The target is the bacterial UPF0311 protein G7Y85_06995.

Target sequence: MPRLESEFLCAMHATLQAPPEVIGPTPEGIRVNFYVTGGTLDGPRLKGRLRAVGADFFTLRRDGVGELDVRTTIETDDGALIYVQYHGVGDLGEQGYERFLAGELPPRVALQTGPRFSSAHPDYQWLHRLYCVGRGEVDMQTFEVRYDIHALR

Starting minibinder sequence: MSGEELRAEARKQVYIAIVRVEFKMQVYELYAKFGDSPEMRREARRIARILRRLLRALQRIQARL

Here is the predicted structure of the unmutated complex.
């Protein structure tokens, strides 16, 4: 069985509105919106900042697993705009749902995501051919997120 | 530790406290309006008022740092 191989694409650091916007319990789970306020990307072929737009339109399931639904925009150092979209999971623990209802968050949550990138800029068309994974963590005291993002080979 | 370094650490800790209180306020304000029982709604309103007072105190400290 072949092993998965990957190539480092970039490190991403995002800052979020703190605290997030709590919509509250819905049939799909607890809805929370984490609006992006900024950030940086740093990689060998991808370097820039996150524009202060977009959000994680997050849902916390009753089993404590958070489902990420993210859309945001990168502005590269050379002036390209790149649309970013991903889903993923962050496990707040089996008691995460009940703790959230009590106004409590774990201090850090590990995140696992599948980022996708698209751009009209001619120097970034190679992004469209990638399937990426991001492994990261959110700090629930400061609402900052960090990812290492790899492209599968 | 310099006075600037001490002030920077205080700003960080006050910021964390403010964010934590604001998060809790959102949760308790939802319960105050939409809690399952009148008792839950009354208790949630009491807690939200306490948290709002705490938030205002923290914001005053923040303004001085």

All structures and outcomes here come from computation, and none was measured in an experiment.

## Trial 1: positions 16, 26 and 30

What do the swaps I16->L, Q26->Y and L30->T do in the binder's first helix? The variant scores far below the template, meaning the best design so far, which for now is the starting one. Binder Q26 hydrogen-bonds to the target backbone at P20 and V22, while I16 and L30 only graze the target. Losing Q26 is a plausible cause, but the variant cannot be placed reliably, so its contacts are unknown.

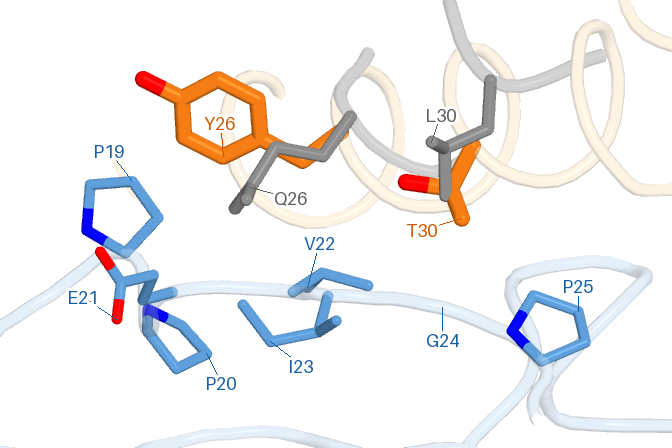
Q26->Y and L30->T near target P20, V22, I23 and G24, with old side chains gray, new ones orange and target residues blue. In every panel, a dashed line is a polar contact in that particular model; the text follows the consensus of the predictions, so the two can differ.

## Trial 2: positions 16, 23 and 27

How does the template fare with I16->H, F23->Y and V27->L? It becomes a poorer predicted binder. Binder F23 nestles against target V22, F100, G103 and L105, and binder V27 meets target G103. Tyrosine's hydroxyl may be unwelcome in that nonpolar patch, though an uncertain pose and three simultaneous swaps leave the cause open.

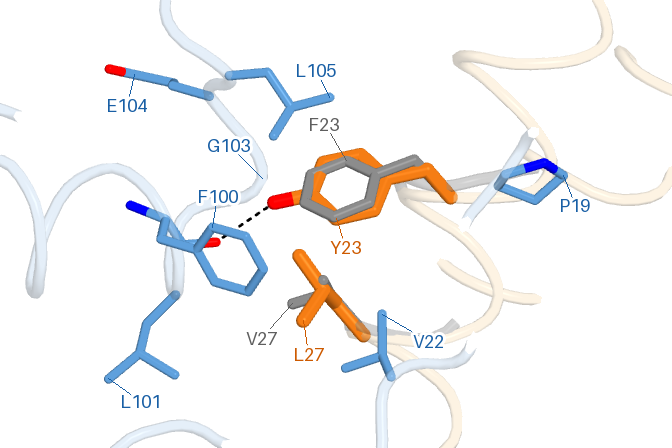
F23->Y and V27->L beside target V22, F100, G103 and L105.

## Trial 3: positions 15, 20 and 26

What about Y15->I, R20->M and Q26->M? This design is predicted to bind far more weakly, and its placement is unclear. Binder Y15 and R20 have little contact to lose, so suspicion falls on position 26, where methionine cannot reproduce glutamine's hydrogen bonds.

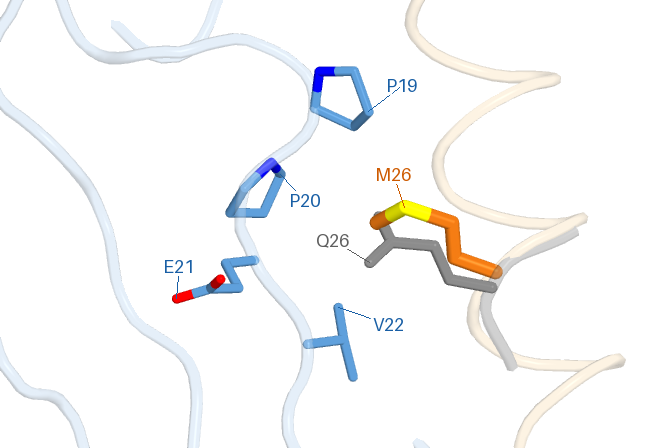
Q26->M beside target P19, P20, E21 and V22.

## Trial 4: positions 19, 22 and 30

Do V19->Q, E22->V and L30->I help? No, the result is far inferior by the score. In the template, V19 rests on target A18, P19 and F143, and E22 also leans on target P19. A polar glutamine may suit that surface poorly, but there is no dependable model of the variant to check this against.

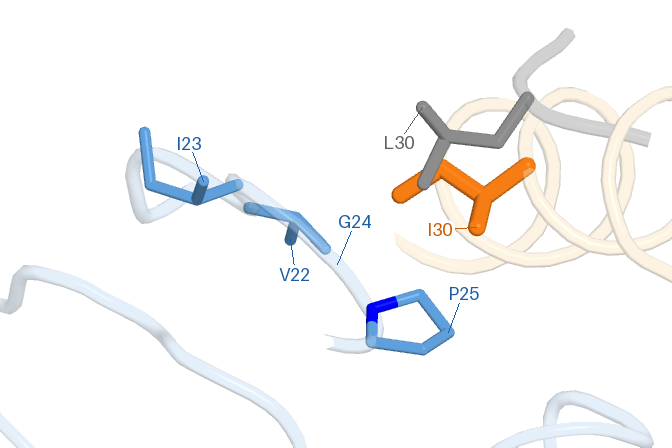
L30->I next to target V22, I23, G24 and P25.

## Trial 5: positions 19, 20 and 23

What happens with V19->W, R20->K and F23->A? Predicted binding is much weaker, and no clear pose emerges. Alanine removes the ring that spans target V22 and F100, while tryptophan may crowd the spot valine fills by target P19 and F143. Either could account for the drop.

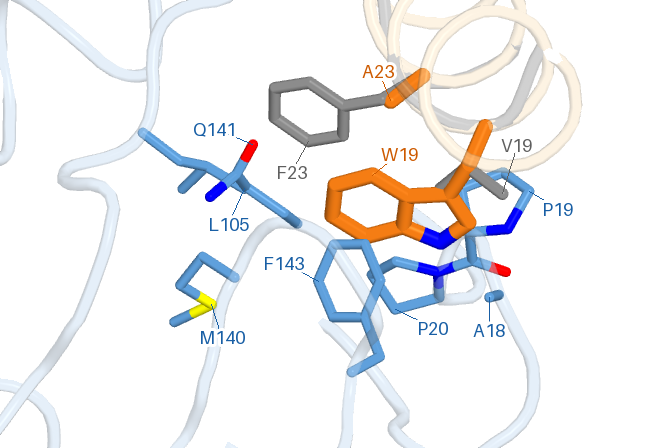
V19->W and F23->A, laid onto the template's pose, near target A18, P19, L105 and F143.

## Trial 6: positions 19, 24 and 31

How do V19->F, K24->N and Y31->L compare with the template? Together they score far below it. Binder K24 and Y31 hydrogen-bond to the target backbone at G103 and L101, respectively. Leucine's side chain cannot make such a bond, asparagine may not reach, and phenylalanine may be too large, although the new complex is too uncertain to tell.

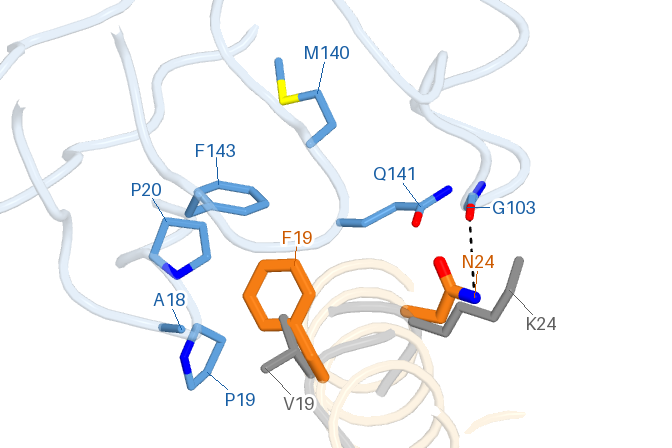
V19->F and K24->N with target A18, P19, G103 and F143.

## Trial 7: tyrosine at 26

What does Q26->Y do alone? It makes a much poorer predicted binder, with no settled position on the target. Glutamine's slim amide bonds to the backbone of target P20 and V22, and a bulky ring tipped with a hydroxyl probably cannot copy that geometry. This swap could by itself explain trial 1.

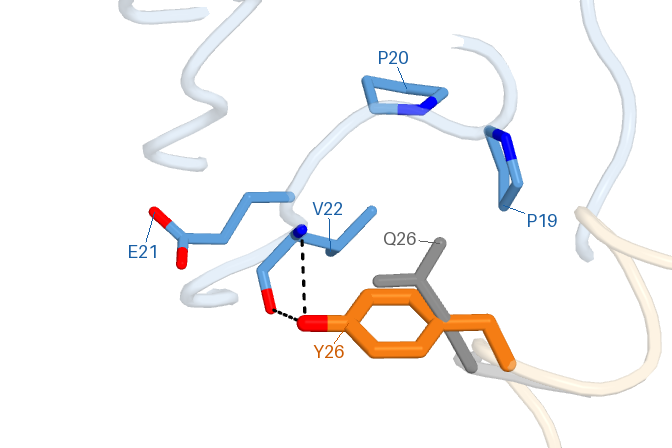
Q26->Y facing target P20, E21 and V22.

## Trial 8: methionine at 26

Is Q26->M, a closer match in shape, any different? It too is predicted to bind far worse, and its contacts cannot be read with confidence. Methionine keeps roughly glutamine's length and flexibility but lacks the amide, which suggests that hydrogen bonding to the target backbone matters more here than filling space.

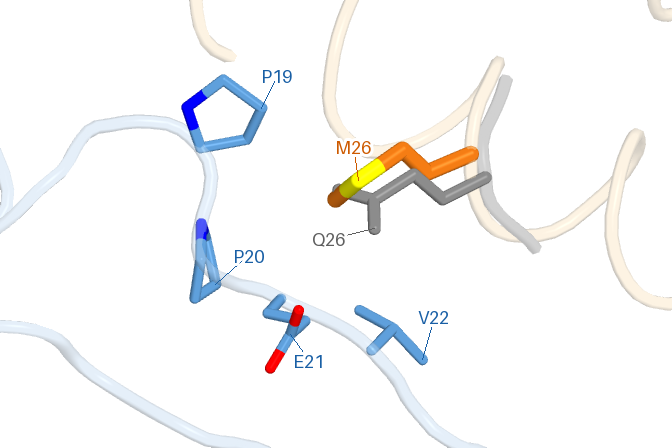
Q26->M facing target P20, E21 and V22.

## Trial 9: valine at 23

What comes of F23->V? The variant scores below the template. Its pose is unresolved, but valine, though still hydrophobic, is probably too short to cover target V22, F100, G103 and L105 as phenylalanine does.

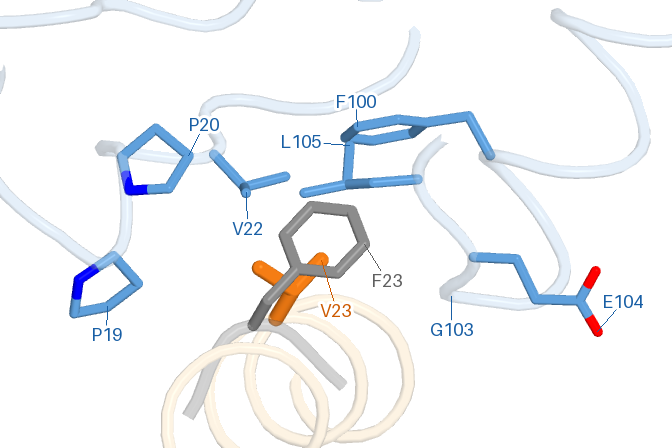
F23->V among target V22, F100, G103 and L105.

## Trial 10: asparagine at 23

And F23->N? This one is predicted to bind much more weakly and cannot be placed convincingly. Asparagine gives up both the ring's size and its greasy character against target V22, F100 and L105, which may be why it costs more than valine.

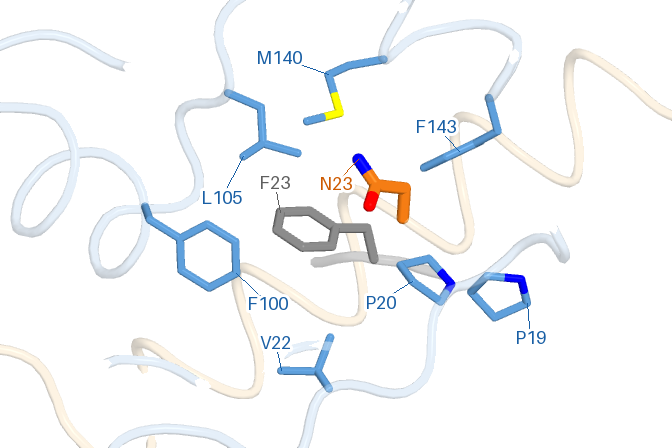
F23->N among target P20, V22, F100 and L105.

## Trial 11: positions 16, 19 and 22

Where do I16->L, V19->Y and E22->L leave the design? They leave it far inferior by the score, without a trustworthy pose. Tyrosine may not fit where valine meets target A18, P19 and F143, and leucine removes a charge beside target P19. Their effects cannot be separated.

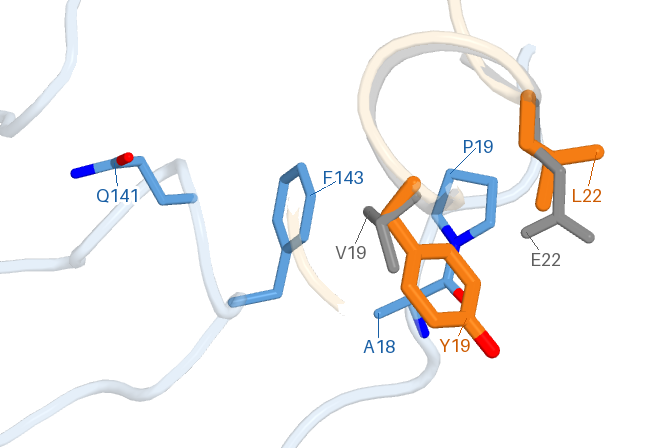
V19->Y and E22->L, overlaid on the template's pose, near target A18, P19 and F143.

## Trial 12: positions 15, 22 and 23

Does the combination Y15->V, E22->F and F23->H pay off? It is predicted to bind far worse. Histidine keeps a ring at 23, but a smaller, more polar one that may suit target V22 and F100 less well. The new contacts are unknown, and the other swaps may contribute.

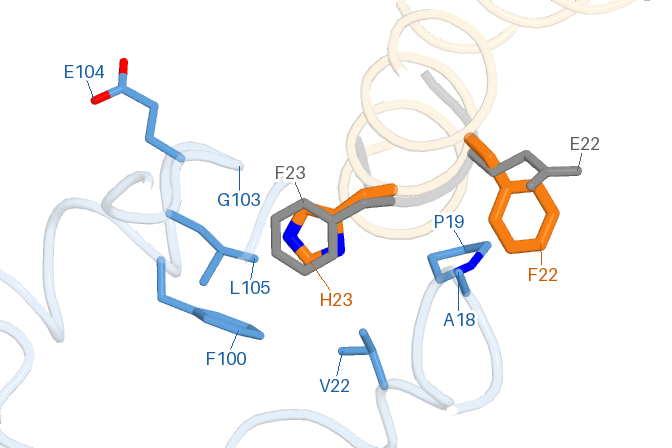
F23->H and E22->F, overlaid on the template's pose, with target P19, V22, F100 and L105.

## Trial 13: asparagine at 27

What is the effect of V27->N? The design scores far below the template and loses its well-defined pose. Valine lies against target G103, near the hydrophobic end of a target helix. An amide there may have to shed water without gaining a partner in return.

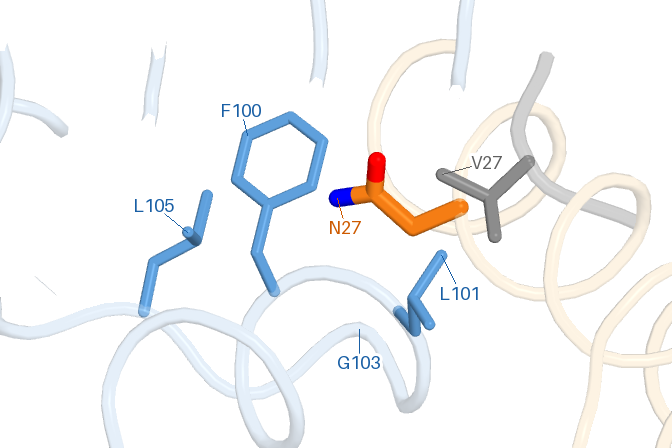
V27->N near target F100, L101, G103 and L105.

## Trial 14: serine at 20

Does R20->S make a difference? Yes, it gives a poorer predicted binder. Arginine only brushes target Q141, and serine makes no lasting contact. So small a change at the interface does not readily explain the result.

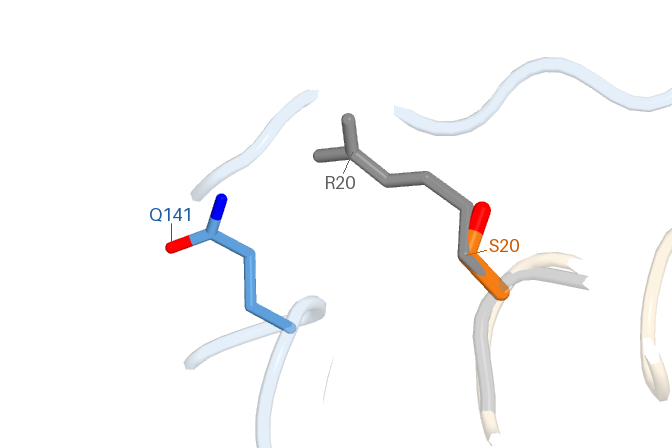
R20->S beside target Q141.

## Trial 15: phenylalanine at 27

What is the effect of V27->F? The design is predicted to bind far more tightly and becomes the template. Where valine reaches only target G103, phenylalanine also meets target V22, I30, F100 and L101. The ring appears to fill a hydrophobic space between the target's strands and helix. Nearby, binder K24 shifts its hydrogen bond from the backbone of target G103 to that of A102, and binder Y31 stops packing against target L101 while keeping its hydrogen bond.

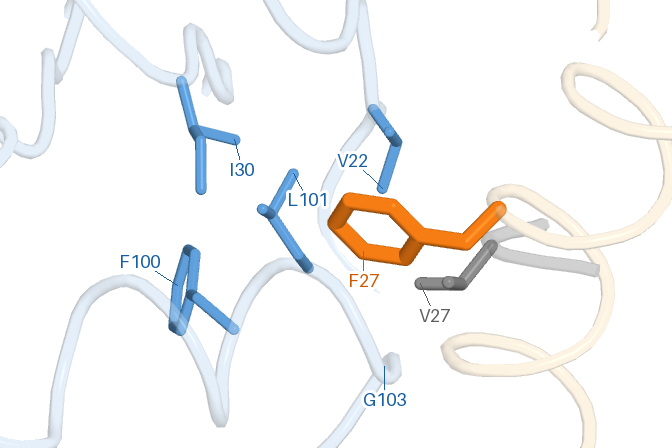
V27->F among target V22, I30, F100, L101 and G103.

## Trial 16: positions 15, 44 and 48

What do Y15->K, A44->S and A48->L bring? The variant scores above the template and replaces it, carrying F27 along. Binder Y15 skims target A18 and Q141, whereas lysine has no consistent contact. Positions 44 and 48, on the binder's second helix, have none before or after. The contacts do not explain the gain, and no single swap can take the credit.

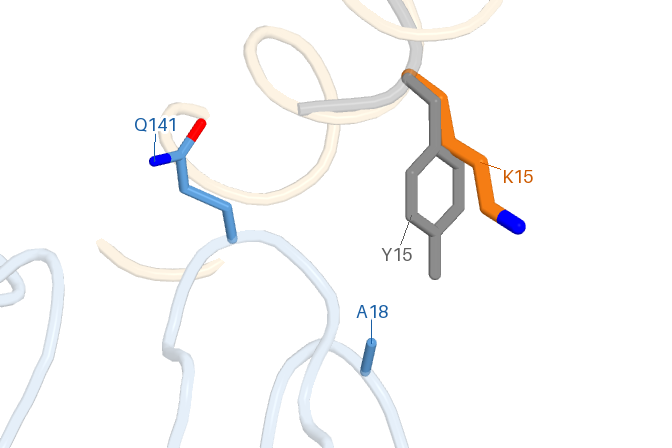
Y15->K near target A18 and Q141.

## Trial 17: positions 19, 22 and 27

How does this template take V19->F, E22->D and F27->R? It turns into a far poorer predicted binder, with no reliable placement. Arginine puts a charge where the ring met target V22, I30, F100 and L101, a likely penalty, although the other swaps, both beside target P19, could also hurt.

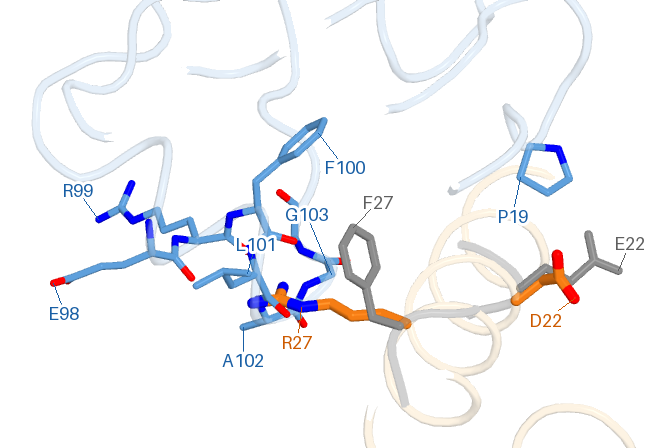
F27->R and E22->D, laid onto the template's pose, with target P19, F100, L101 and G103.

## Trial 18: valine at 30

What does L30->V change? The design scores about the same, so the template keeps leucine. Binder L30 lightly touches target V22, I23 and G24, and valine grazes only I23. Elsewhere, binder F23 and Y31 pick up packing against target P19 and P25, respectively. This edge position seems to tolerate a smaller hydrophobic side chain.

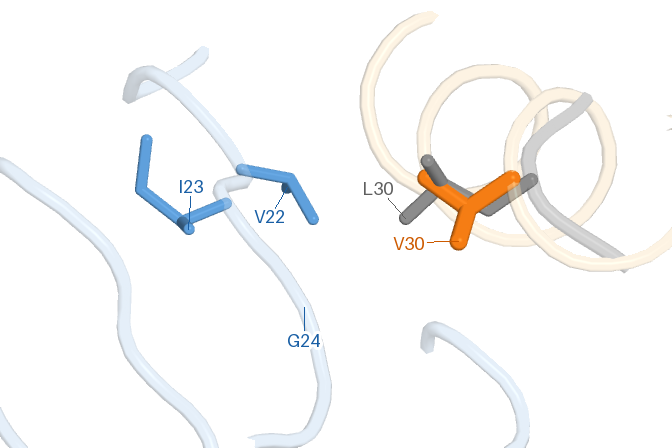
L30->V next to target V22, I23 and G24.

## Trial 19: positions 20, 22 and 26

What follows from R20->G, E22->I and Q26->V? The variant is predicted to bind much more weakly. Isoleucine still rests on target P19 and valine on target V22, but the hydrogen bonds from position 26 vanish, as does the faint contact between position 20 and target Q141. Binder V19 also loses target P19, and binder F27 loses target I30. The missing amide fits trials 7 and 8, though glycine may also loosen the helix.

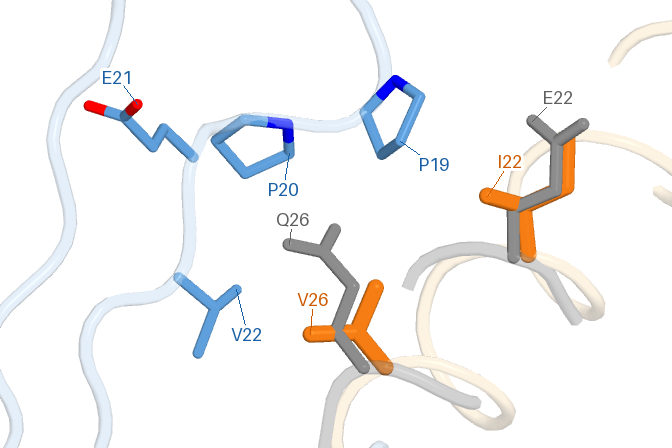
Q26->V and E22->I along target P19, P20, E21 and V22.

## What this target wants

The best design by the score comes from trial 16 and carries Y15->K, V27->F, A44->S and A48->L.

Final sequence: MSGEELRAEARKQVKIAIVRVEFKMQFYELYAKFGDSPEMRRESRRILRILRRLLRALQRIQARL

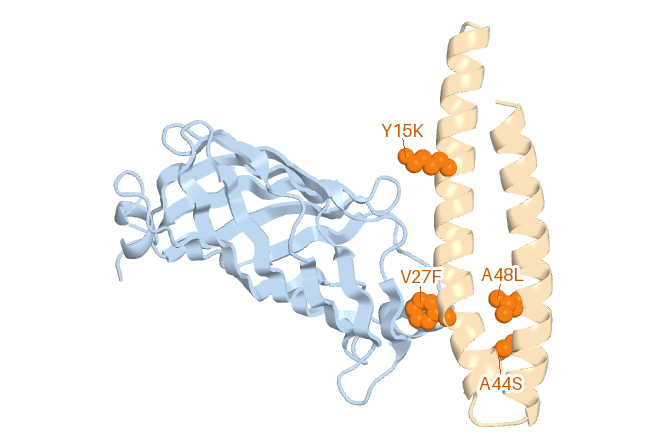
The final complex, with the target pale blue, the binder pale orange and side chains that differ from the start as orange spheres.

The predictions favor a binder whose first helix offers two aromatic rings and a well-placed amide. Phenylalanine at 23 covers target P20, V22, F100, G103 and L105, and phenylalanine at 27 extends that hydrophobic contact to target I30 and L101. Glutamine at 26 hydrogen-bonds to the target backbone at P20 and V22.

Around this core, binder V19 sits on target A18, P19 and F143, binder E22 on target P19, and binder I16 on target Q141. Binder K24 and Y31 bond to the target backbone at A102 and L101. These positions change only in combinations, all of which score lower, so keeping them is sensible, but their individual needs are unproven.

The predictions argue against smaller or more polar side chains at 23, polar or charged ones at 27, and giving up the amide at 26. They also prefer arginine to serine at 20 and, less certainly, valine to a large ring at 19. Position 30 accepts leucine or valine about equally.